# Editing an antibody Fv against a DUF1801 domain-containing protein

The target was a DUF1801 domain-containing protein from the Terrabacteria group: MATGKQHPHTAMPSTDELRELIARLHPHHEALYLATHALVLDAVPDVRSEVDLVDGSIGYGARQFGYGGWGMAALQAHKGYVSLFFMQGVELPDPDEVLEGSGKLLRHVKLRSVETLETRAVALRALLSAAKGLHAS

The starting Fv, numbered sequentially along each chain, was: VH: QVQLVQSGAEVKKPGSSVKVSCKASGYPFDYLDINWVRQAPGQGLEWIGQIEPYDGKTNYNAKFQGRVTITVDKSTTTAYMELSSLRSEDTAVYFCAGSIDFYEPRVLHYWGQGTTVTVSS VL: DIQMTQSPSSLSASVGDRVTITCKASQDIGDSLAWYQQKPGKAPKFLIYYADELKWGVPDRFSGSGSGTDFTLTISSLQPEDFATYFCQQSKSLPLTFGQGTKLEIK

A model of the two together, with the target as the first chain:
Amino acid sequence: MATGKQHPHTAMPSTDELRELIARLHPHHEALYLATHALVLDAVPDVRSEVDLVDGSIGYGARQFGYGGWGMAALQAHKGYVSLFFMQGVELPDPDEVLEGSGKLLRHVKLRSVETLETRAVALRALLSAAKGLHAS
Amino acid sequence: QVQLVQSGAEVKKPGSSVKVSCKASGYPFDYLDINWVRQAPGQGLEWIGQIEPYDGKTNYNAKFQGRVTITVDKSTTTAYMELSSLRSEDTAVYFCAGSIDFYEPRVLHYWGQGTTVTVSS
Amino acid sequence: DIQMTQSPSSLSASVGDRVTITCKASQDIGDSLAWYQQKPGKAPKFLIYYADELKWGVPDRFSGSGSGTDFTLTISSLQPEDFATYFCQQSKSLPLTFGQGTKLEIK
Repeated sequence: MATGKQHPHTAMPSTDELRELIARLHPHHEALYLATHALVLDAVPDVRSEVDLVDGSIGYGARQFGYGGWGMAALQAHKGYVSLFFMQGVELPDPDEVLEGSGKLLRHVKLRSVETLETRAVALRALLSAAKGLHAS
Repeated sequence: QVQLVQSGAEVKKPGSSVKVSCKASGYPFDYLDINWVRQAPGQGLEWIGQIEPYDGKTNYNAKFQGRVTITVDKSTTTAYMELSSLRSEDTAVYFCAGSIDFYEPRVLHYWGQGTTVTVSS
Repeated sequence: DIQMTQSPSSLSASVGDRVTITCKASQDIGDSLAWYQQKPGKAPKFLIYYADELKWGVPDRFSGSGSGTDFTLTISSLQPEDFATYFCQQSKSLPLTFGQGTKLEIK
């Protein structure tokens, strides 16, 4: 395996790694971050996840579901919100128009409260399900 | 973690060319837009151009159009900036910088260590 | 091209001071504004994006504000390691353009 290619993490995060990731979050971002992470795991129960403590993010689906080593989705904390990224979001059906971003492939949803997360939960689960299935055909 | 590692310092004569490399690791190369920025001694920052490794699209500052070529080699996850027809005012530190969607498009989130290019006779 | 003008070009302050640096865009850039810190002999470090969002791991004493054409970077309680030059950069459109820099010297 001497390719020189690196990934931040390839294993499921421990509870301690997750707690360290959120240790610098404001209190309401901790709850929002954990709730969003739980929504992803519930929507895609077989997804593998990994923590990047340098950038404060969780990656989902590396080397799963037809995705490469960088996966299908990622969750990132910001000072004022949590972003759920879809690595090939431009390819996803978005009937509720919740996706934002101008990148080539990536789209994201900004979540500023648990209330917003709950309001958008059906749309987010649909996006996660679509992302999981994107390369099945 | 994202890392950008650049080639070493260069001393060049006027009229020649320089090619600086920037090896990226720690992020999927197709999602990492590579920008080149220079800084003359005691001066501010000047954007030269960028390349999008996903499709090879380049954008150049008009000031450098015709003298600069930015390329990538996806197999080595390396970007290159070649500046031709060098003049003494091209003496500067040349940085590569990566932009990703996680933060904000067209913001330079990760920087190489810089490559000093000195143009003198 | 969108021109970015910083002020002041330099300033001196003491540890513990509150410092404010301003950046003005030649046209409306919304919140498409980033801030960088550069120490002598080093590459710039990315601090703030979208005018007011701190990069993960940046100390809470740093904050950004503004929209449209007028932006500020504030350091609420200056520390010795904050001695550096600070640049703003507009991310609205190409070519990317920077303010000329503000050199912060600690007395």

Every structure and outcome here is a prediction from a modeled interface, and none was measured.

## Round 1: light D52K/W56Q

Light D52K/W56Q underperformed the starting design in silico. Light W56 had rested against target L21, R24, D55 and G56 and hydrogen-bonded to the backbone of target L53, while light D52 grazed target K79. The variant could not be placed reliably. Losing the broad indole ring and putting one lysine near another are both plausible costs, but they were not tested separately.

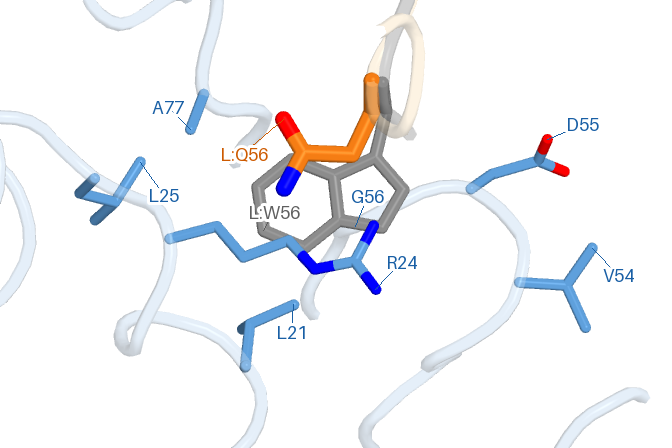
Light W56Q is laid onto the parent's pose near target L21, R24, D55 and G56, with the old side chain gray, the new one orange and the target blue. Dashes in these pictures mark polar contacts in a single prediction; the description keeps to bonds found in a majority of the models.

## Round 2: heavy D101E

Heavy D101E came out ahead in the prediction and became the parent. In CDR-H3, the aspartate had touched only target L106. Glutamate kept that contact, reached G103 and hydrogen-bonded to the backbone of K104, L105 and L106. One extra methylene probably brought the carboxylate within reach of this loop's amides, outweighing a lost hydrogen bond from heavy Y31 to the target M87 backbone.

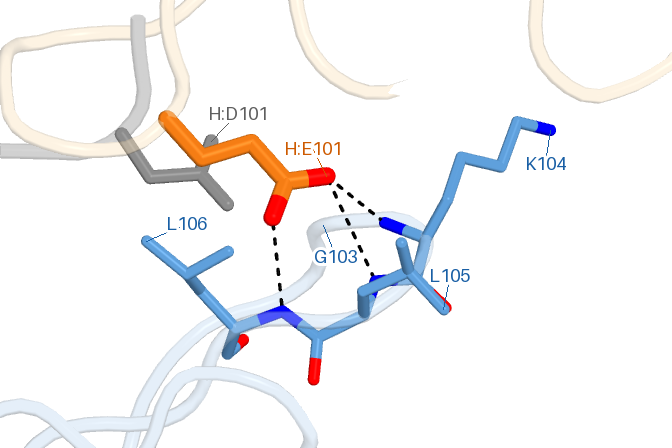
Heavy D101E is shown beside target G103, K104, L105 and L106.

## Round 3: heavy Y31E, light Y49R

Heavy Y31E with light Y49R was strongly disfavored by the calculation, and the pair was dropped. Heavy Y31 had leaned on target L105, and light Y49 had hydrogen-bonded to target H78. No dependable model of the complex emerged. A carboxylate is a poor partner for leucine, and arginine may not suit a histidine flanked by lysine, so either edit could have been responsible.

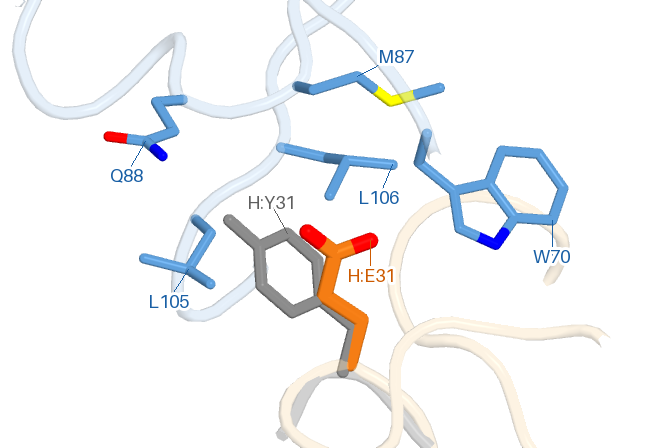
Heavy Y31E is overlaid on the parent's pose near target W70, M87, L105 and L106.

## Round 4: heavy P28A, light E53D

Heavy P28A with light E53D outperformed the parent in silico, and both edits were kept. Alanine preserved the proline's contact with target W70. In CDR-L2, the shorter acid left target Y81 for H78 and K79, hydrogen-bonding to the K79 backbone.

Heavy V2 also reached target W70 and heavy Y31 regained its bond to target M87, although heavy E101 lost some loop contacts. The gain may have come from a better fit on either chain.

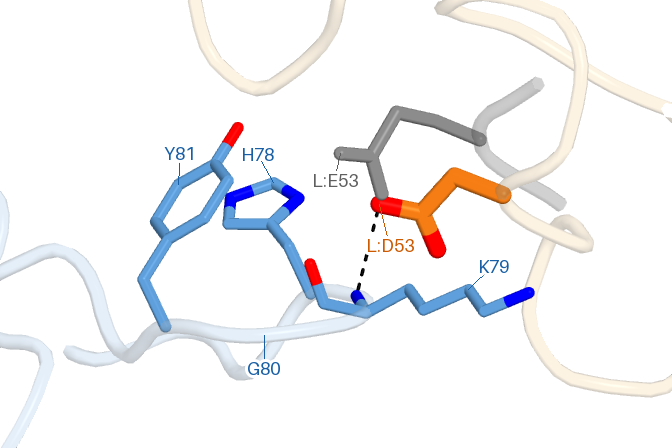
Light E53D is shown with target H78, K79 and Y81.

## Round 5: heavy P105E

Heavy P105E came out behind in the prediction and was discarded. The proline had no lasting contact with the target, and glutamate only brushed target G103 and K104. The binder moved, gaining a salt bridge from heavy D33 to target K104 but losing the contacts of heavy V2 with target W70 and heavy Y31 with target M87. The proline may have mattered by shaping CDR-H3.

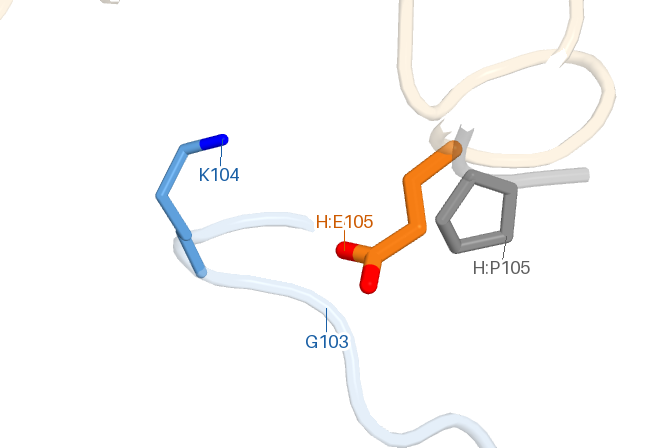
Heavy P105E appears near target G103 and K104, with the parent laid onto the variant's pose.

## Round 6: heavy A28P/E101D

Heavy A28P/E101D, which restored two starting residues, was predicted to be very harmful, so the parent stood. Position 28 touched target W70 either way. Heavy E101, which in this parent bonded to the backbone of target S102 and G103, gave way to an aspartate that merely touched L106, consistent with the reach argument of round 2. Farther off, light D52 lost a salt bridge to target K79. Light E53D alone was evidently not enough to sustain the earlier gains.

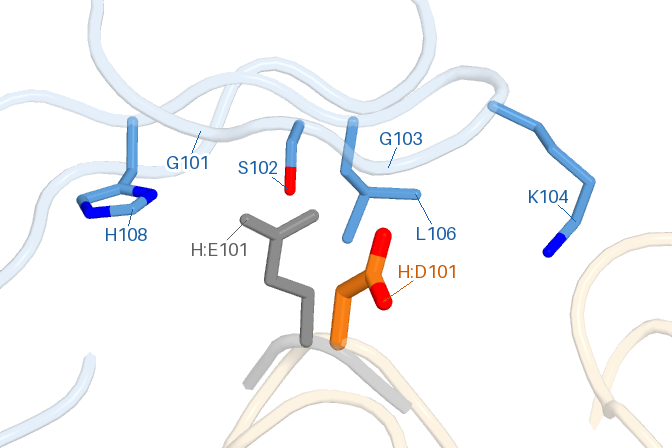
Heavy E101D is shown beside target S102, G103 and L106.

## Round 7: heavy Y31F/Y54S/Y103M

Heavy Y31F/Y54S/Y103M fell far behind in the prediction and was not kept. Heavy Y31 had bonded to the target M87 backbone and touched L105 and L106. Heavy Y54 had covered target K104 and L105, and heavy Y103 had bonded to target D55. The edits removed three tyrosine hydroxyls and two rings at once. With the variant's position left uncertain, the individual costs could not be separated.

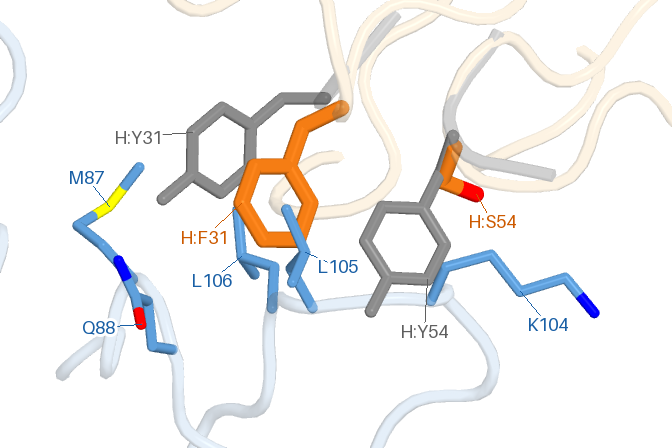
Heavy Y31F/Y54S is superimposed on the parent's pose near target M87, K104, L105 and L106.

## Round 8: heavy P53G

Heavy P53G was favored by the calculation and carried forward. Neither residue at this CDR-H2 position made sustained contact with the target, and the only change elsewhere was that light W56 stopped touching target L53. The contacts do not explain the gain, though glycine might have let the loop relax.

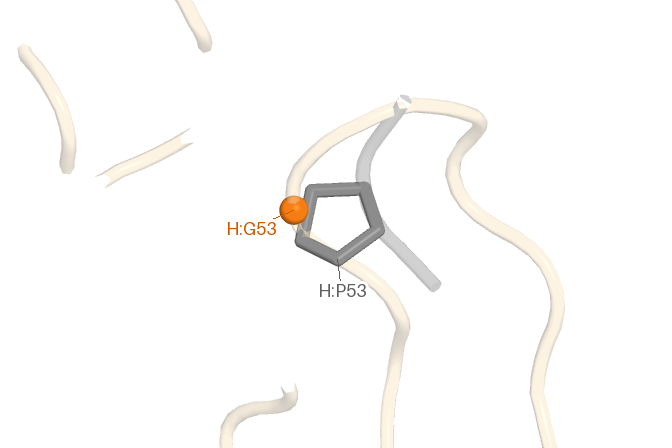
Heavy P53G is shown with no target residue near enough to draw.

## Round 9: heavy Y103Q, light D53H

Heavy Y103Q with light D53H underperformed by a wide margin in silico, leaving the parent in place. Heavy Y103 had hydrogen-bonded to target D55 and Q76, and light D53 to the target K79 backbone. The Fv now docked differently, with the glutamine against target M1 and W70 and the histidine bonded to target H78 and Y81. These new contacts apparently did not make up for the old ones.

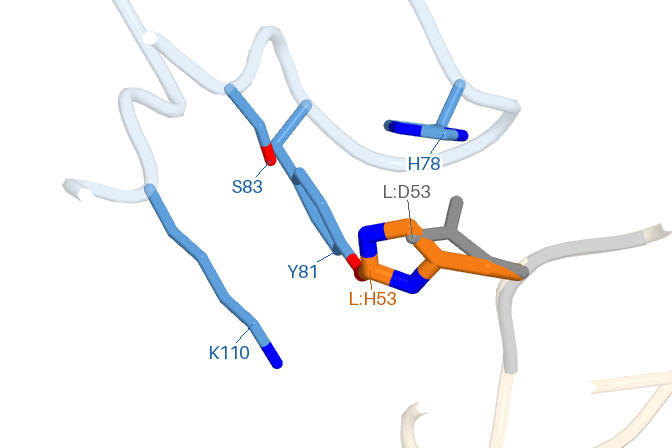
Light D53H is shown near target H78, Y81 and K110, with the parent laid onto the variant's pose.

## Round 10: light D53N

Light D53N was disfavored by the calculation and set aside. Asparagine lost the aspartate's bond to the target K79 backbone and only skimmed H78 and K79. Heavy Y103 also lost its bond to target Q76. Since the two side chains are nearly the same size, the negative charge probably mattered, with aspartate seeming to place it better than the original glutamate.

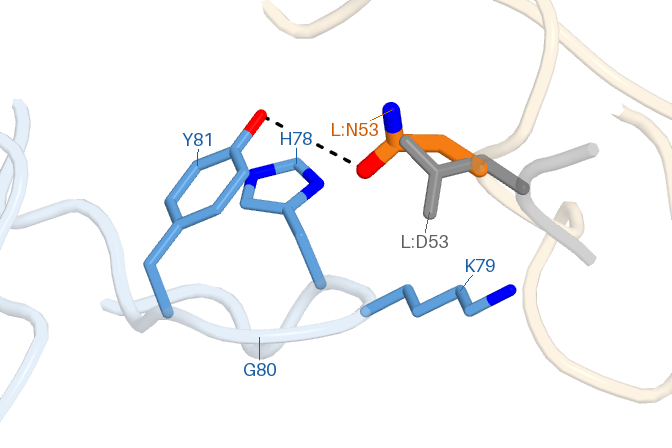
Light D53N is shown beside target H78 and K79.

## Round 11: heavy D30I/D33L/H109A

Heavy D30I/D33L/H109A came out far ahead in the prediction and became the new parent. In CDR-H1, isoleucine settled against target L105, which aspartate had only grazed. Positions 33 and 109 had no persistent target contact before or after. Heavy E52 traded its salt bridge with target K104 for a simple contact, and heavy Y31 lost its bond to the target M87 backbone.

Putting a greasy side chain beside a leucine is the most visible explanation, but the other two edits could have helped indirectly.

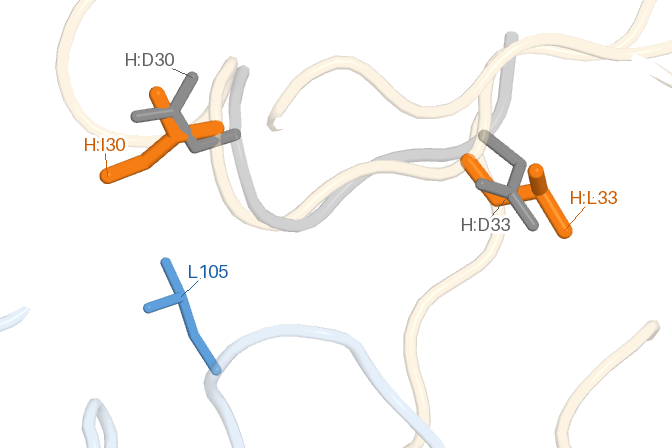
Heavy D30I/D33L is shown with target L105.

## Round 12: light Y49H

Light Y49H was predicted to be harmless but no better, so tyrosine stayed. At this framework position, the smaller histidine gave up the hydrogen bond to target H78 and kept only a faint contact. The backbone of heavy F102 bonded to target H78 instead, which may have compensated.

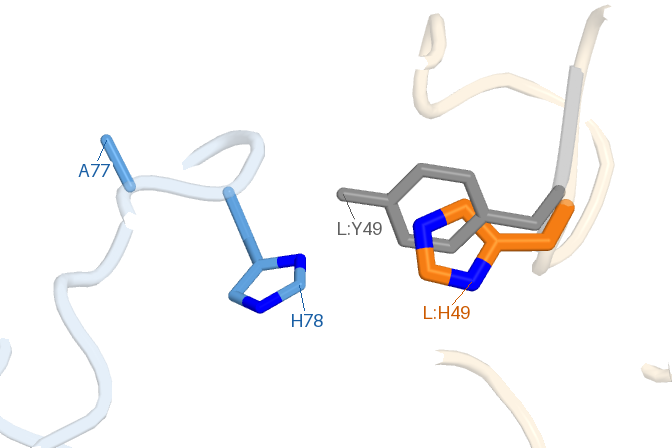
Light Y49H is shown next to target A77 and H78.

## Round 13: heavy A28W/E101H

Heavy A28W/E101H substantially underperformed the parent in silico, and neither edit was retained. Tryptophan kept the contact with target W70 and added M87, but heavy V2 lost its own contact with that tryptophan. Heavy E101 had bonded to the side chain of target S102 and the backbone of S102 and G103, whereas histidine held only G103. The thinner hydrogen-bond network is a likely cost, though bulk at position 28 may have contributed.

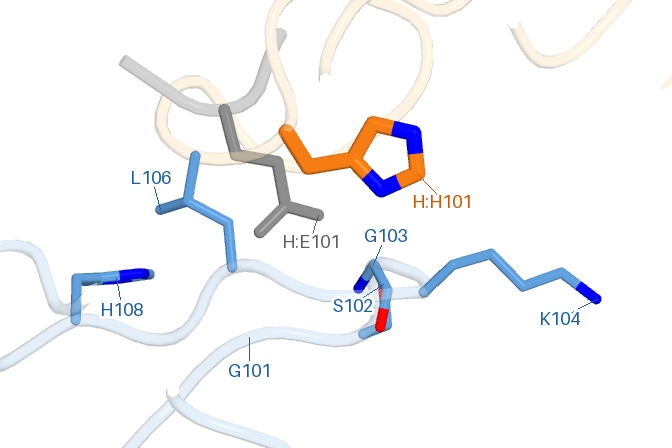
Heavy E101H is shown with target G101, S102 and G103.

## Round 14: heavy Y103D

Heavy Y103D was predicted to be severely harmful and was rejected. The tyrosine had hydrogen-bonded to target D55, while aspartate found no stable partner. The binder slid, and heavy E101 lost its bonds to target S102. Aspartate is short, cannot donate that hydrogen bond and would tend to repel target D55. Methionine and glutamine had also fared badly here, albeit alongside other edits, suggesting a need for tyrosine's reach and hydroxyl together.

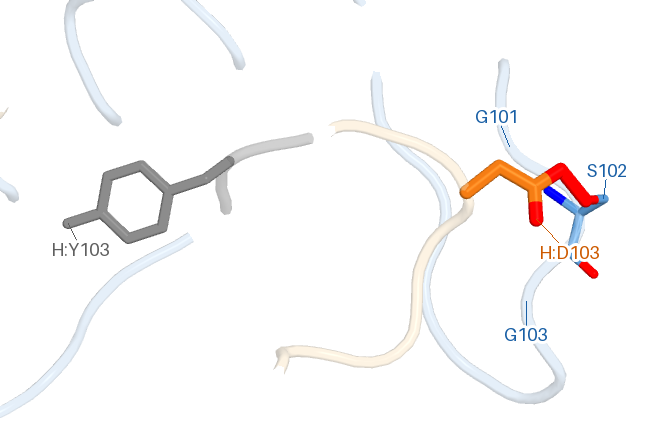
Heavy Y103D appears near target G101, S102 and G103, with the parent laid onto the variant's pose.

## What the predictions favor

The best design came from round 11, combining heavy P28A/D30I/D33L/P53G/D101E/H109A with light E53D. It far outperformed the start in silico and had a confidently modeled interface.

Its sequence was: VH: QVQLVQSGAEVKKPGSSVKVSCKASGYAFIYLLINWVRQAPGQGLEWIGQIEGYDGKTNYNAKFQGRVTITVDKSTTTAYMELSSLRSEDTAVYFCAGSIEFYEPRVLAYWGQGTTVTVSS VL: DIQMTQSPSSLSASVGDRVTITCKASQDIGDSLAWYQQKPGKAPKFLIYYADDLKWGVPDRFSGSGSGTDFTLTISSLQPEDFATYFCQQSKSLPLTFGQGTKLEIK

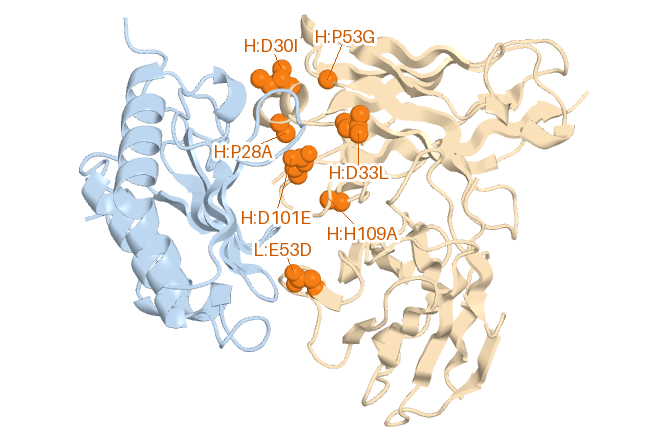
The final complex is shown with the target pale blue, the binder pale orange and side chains that differ from the start as orange spheres.

The predictions favor nonpolar and aromatic cover over target W70, F85, M87, L105 and L106, supplied by heavy Y27, A28, I30, Y31, Y54, I100 and F102. On the light chain, W56 provided a large ring against target L21, L25 and L53. These preferences rest on modeled contacts and combined edits.

Single edits give firmer support to three polar positions: glutamate at heavy 101 to reach the target loop around S102 and G103, tyrosine at heavy 103 to bond with target D55, and aspartate at light 53 beside target K79. Light D52 and heavy D55 added salt bridges to target K79 and K104, respectively, while light 49 tolerated either tyrosine or histidine.

The calculations argue against shortening heavy E101, neutralizing light D53, putting an acid at heavy 103 or 105, or stripping several interface aromatics at once. Positions away from the contact surface also deserve attention, since glycine was favored over proline at heavy 53.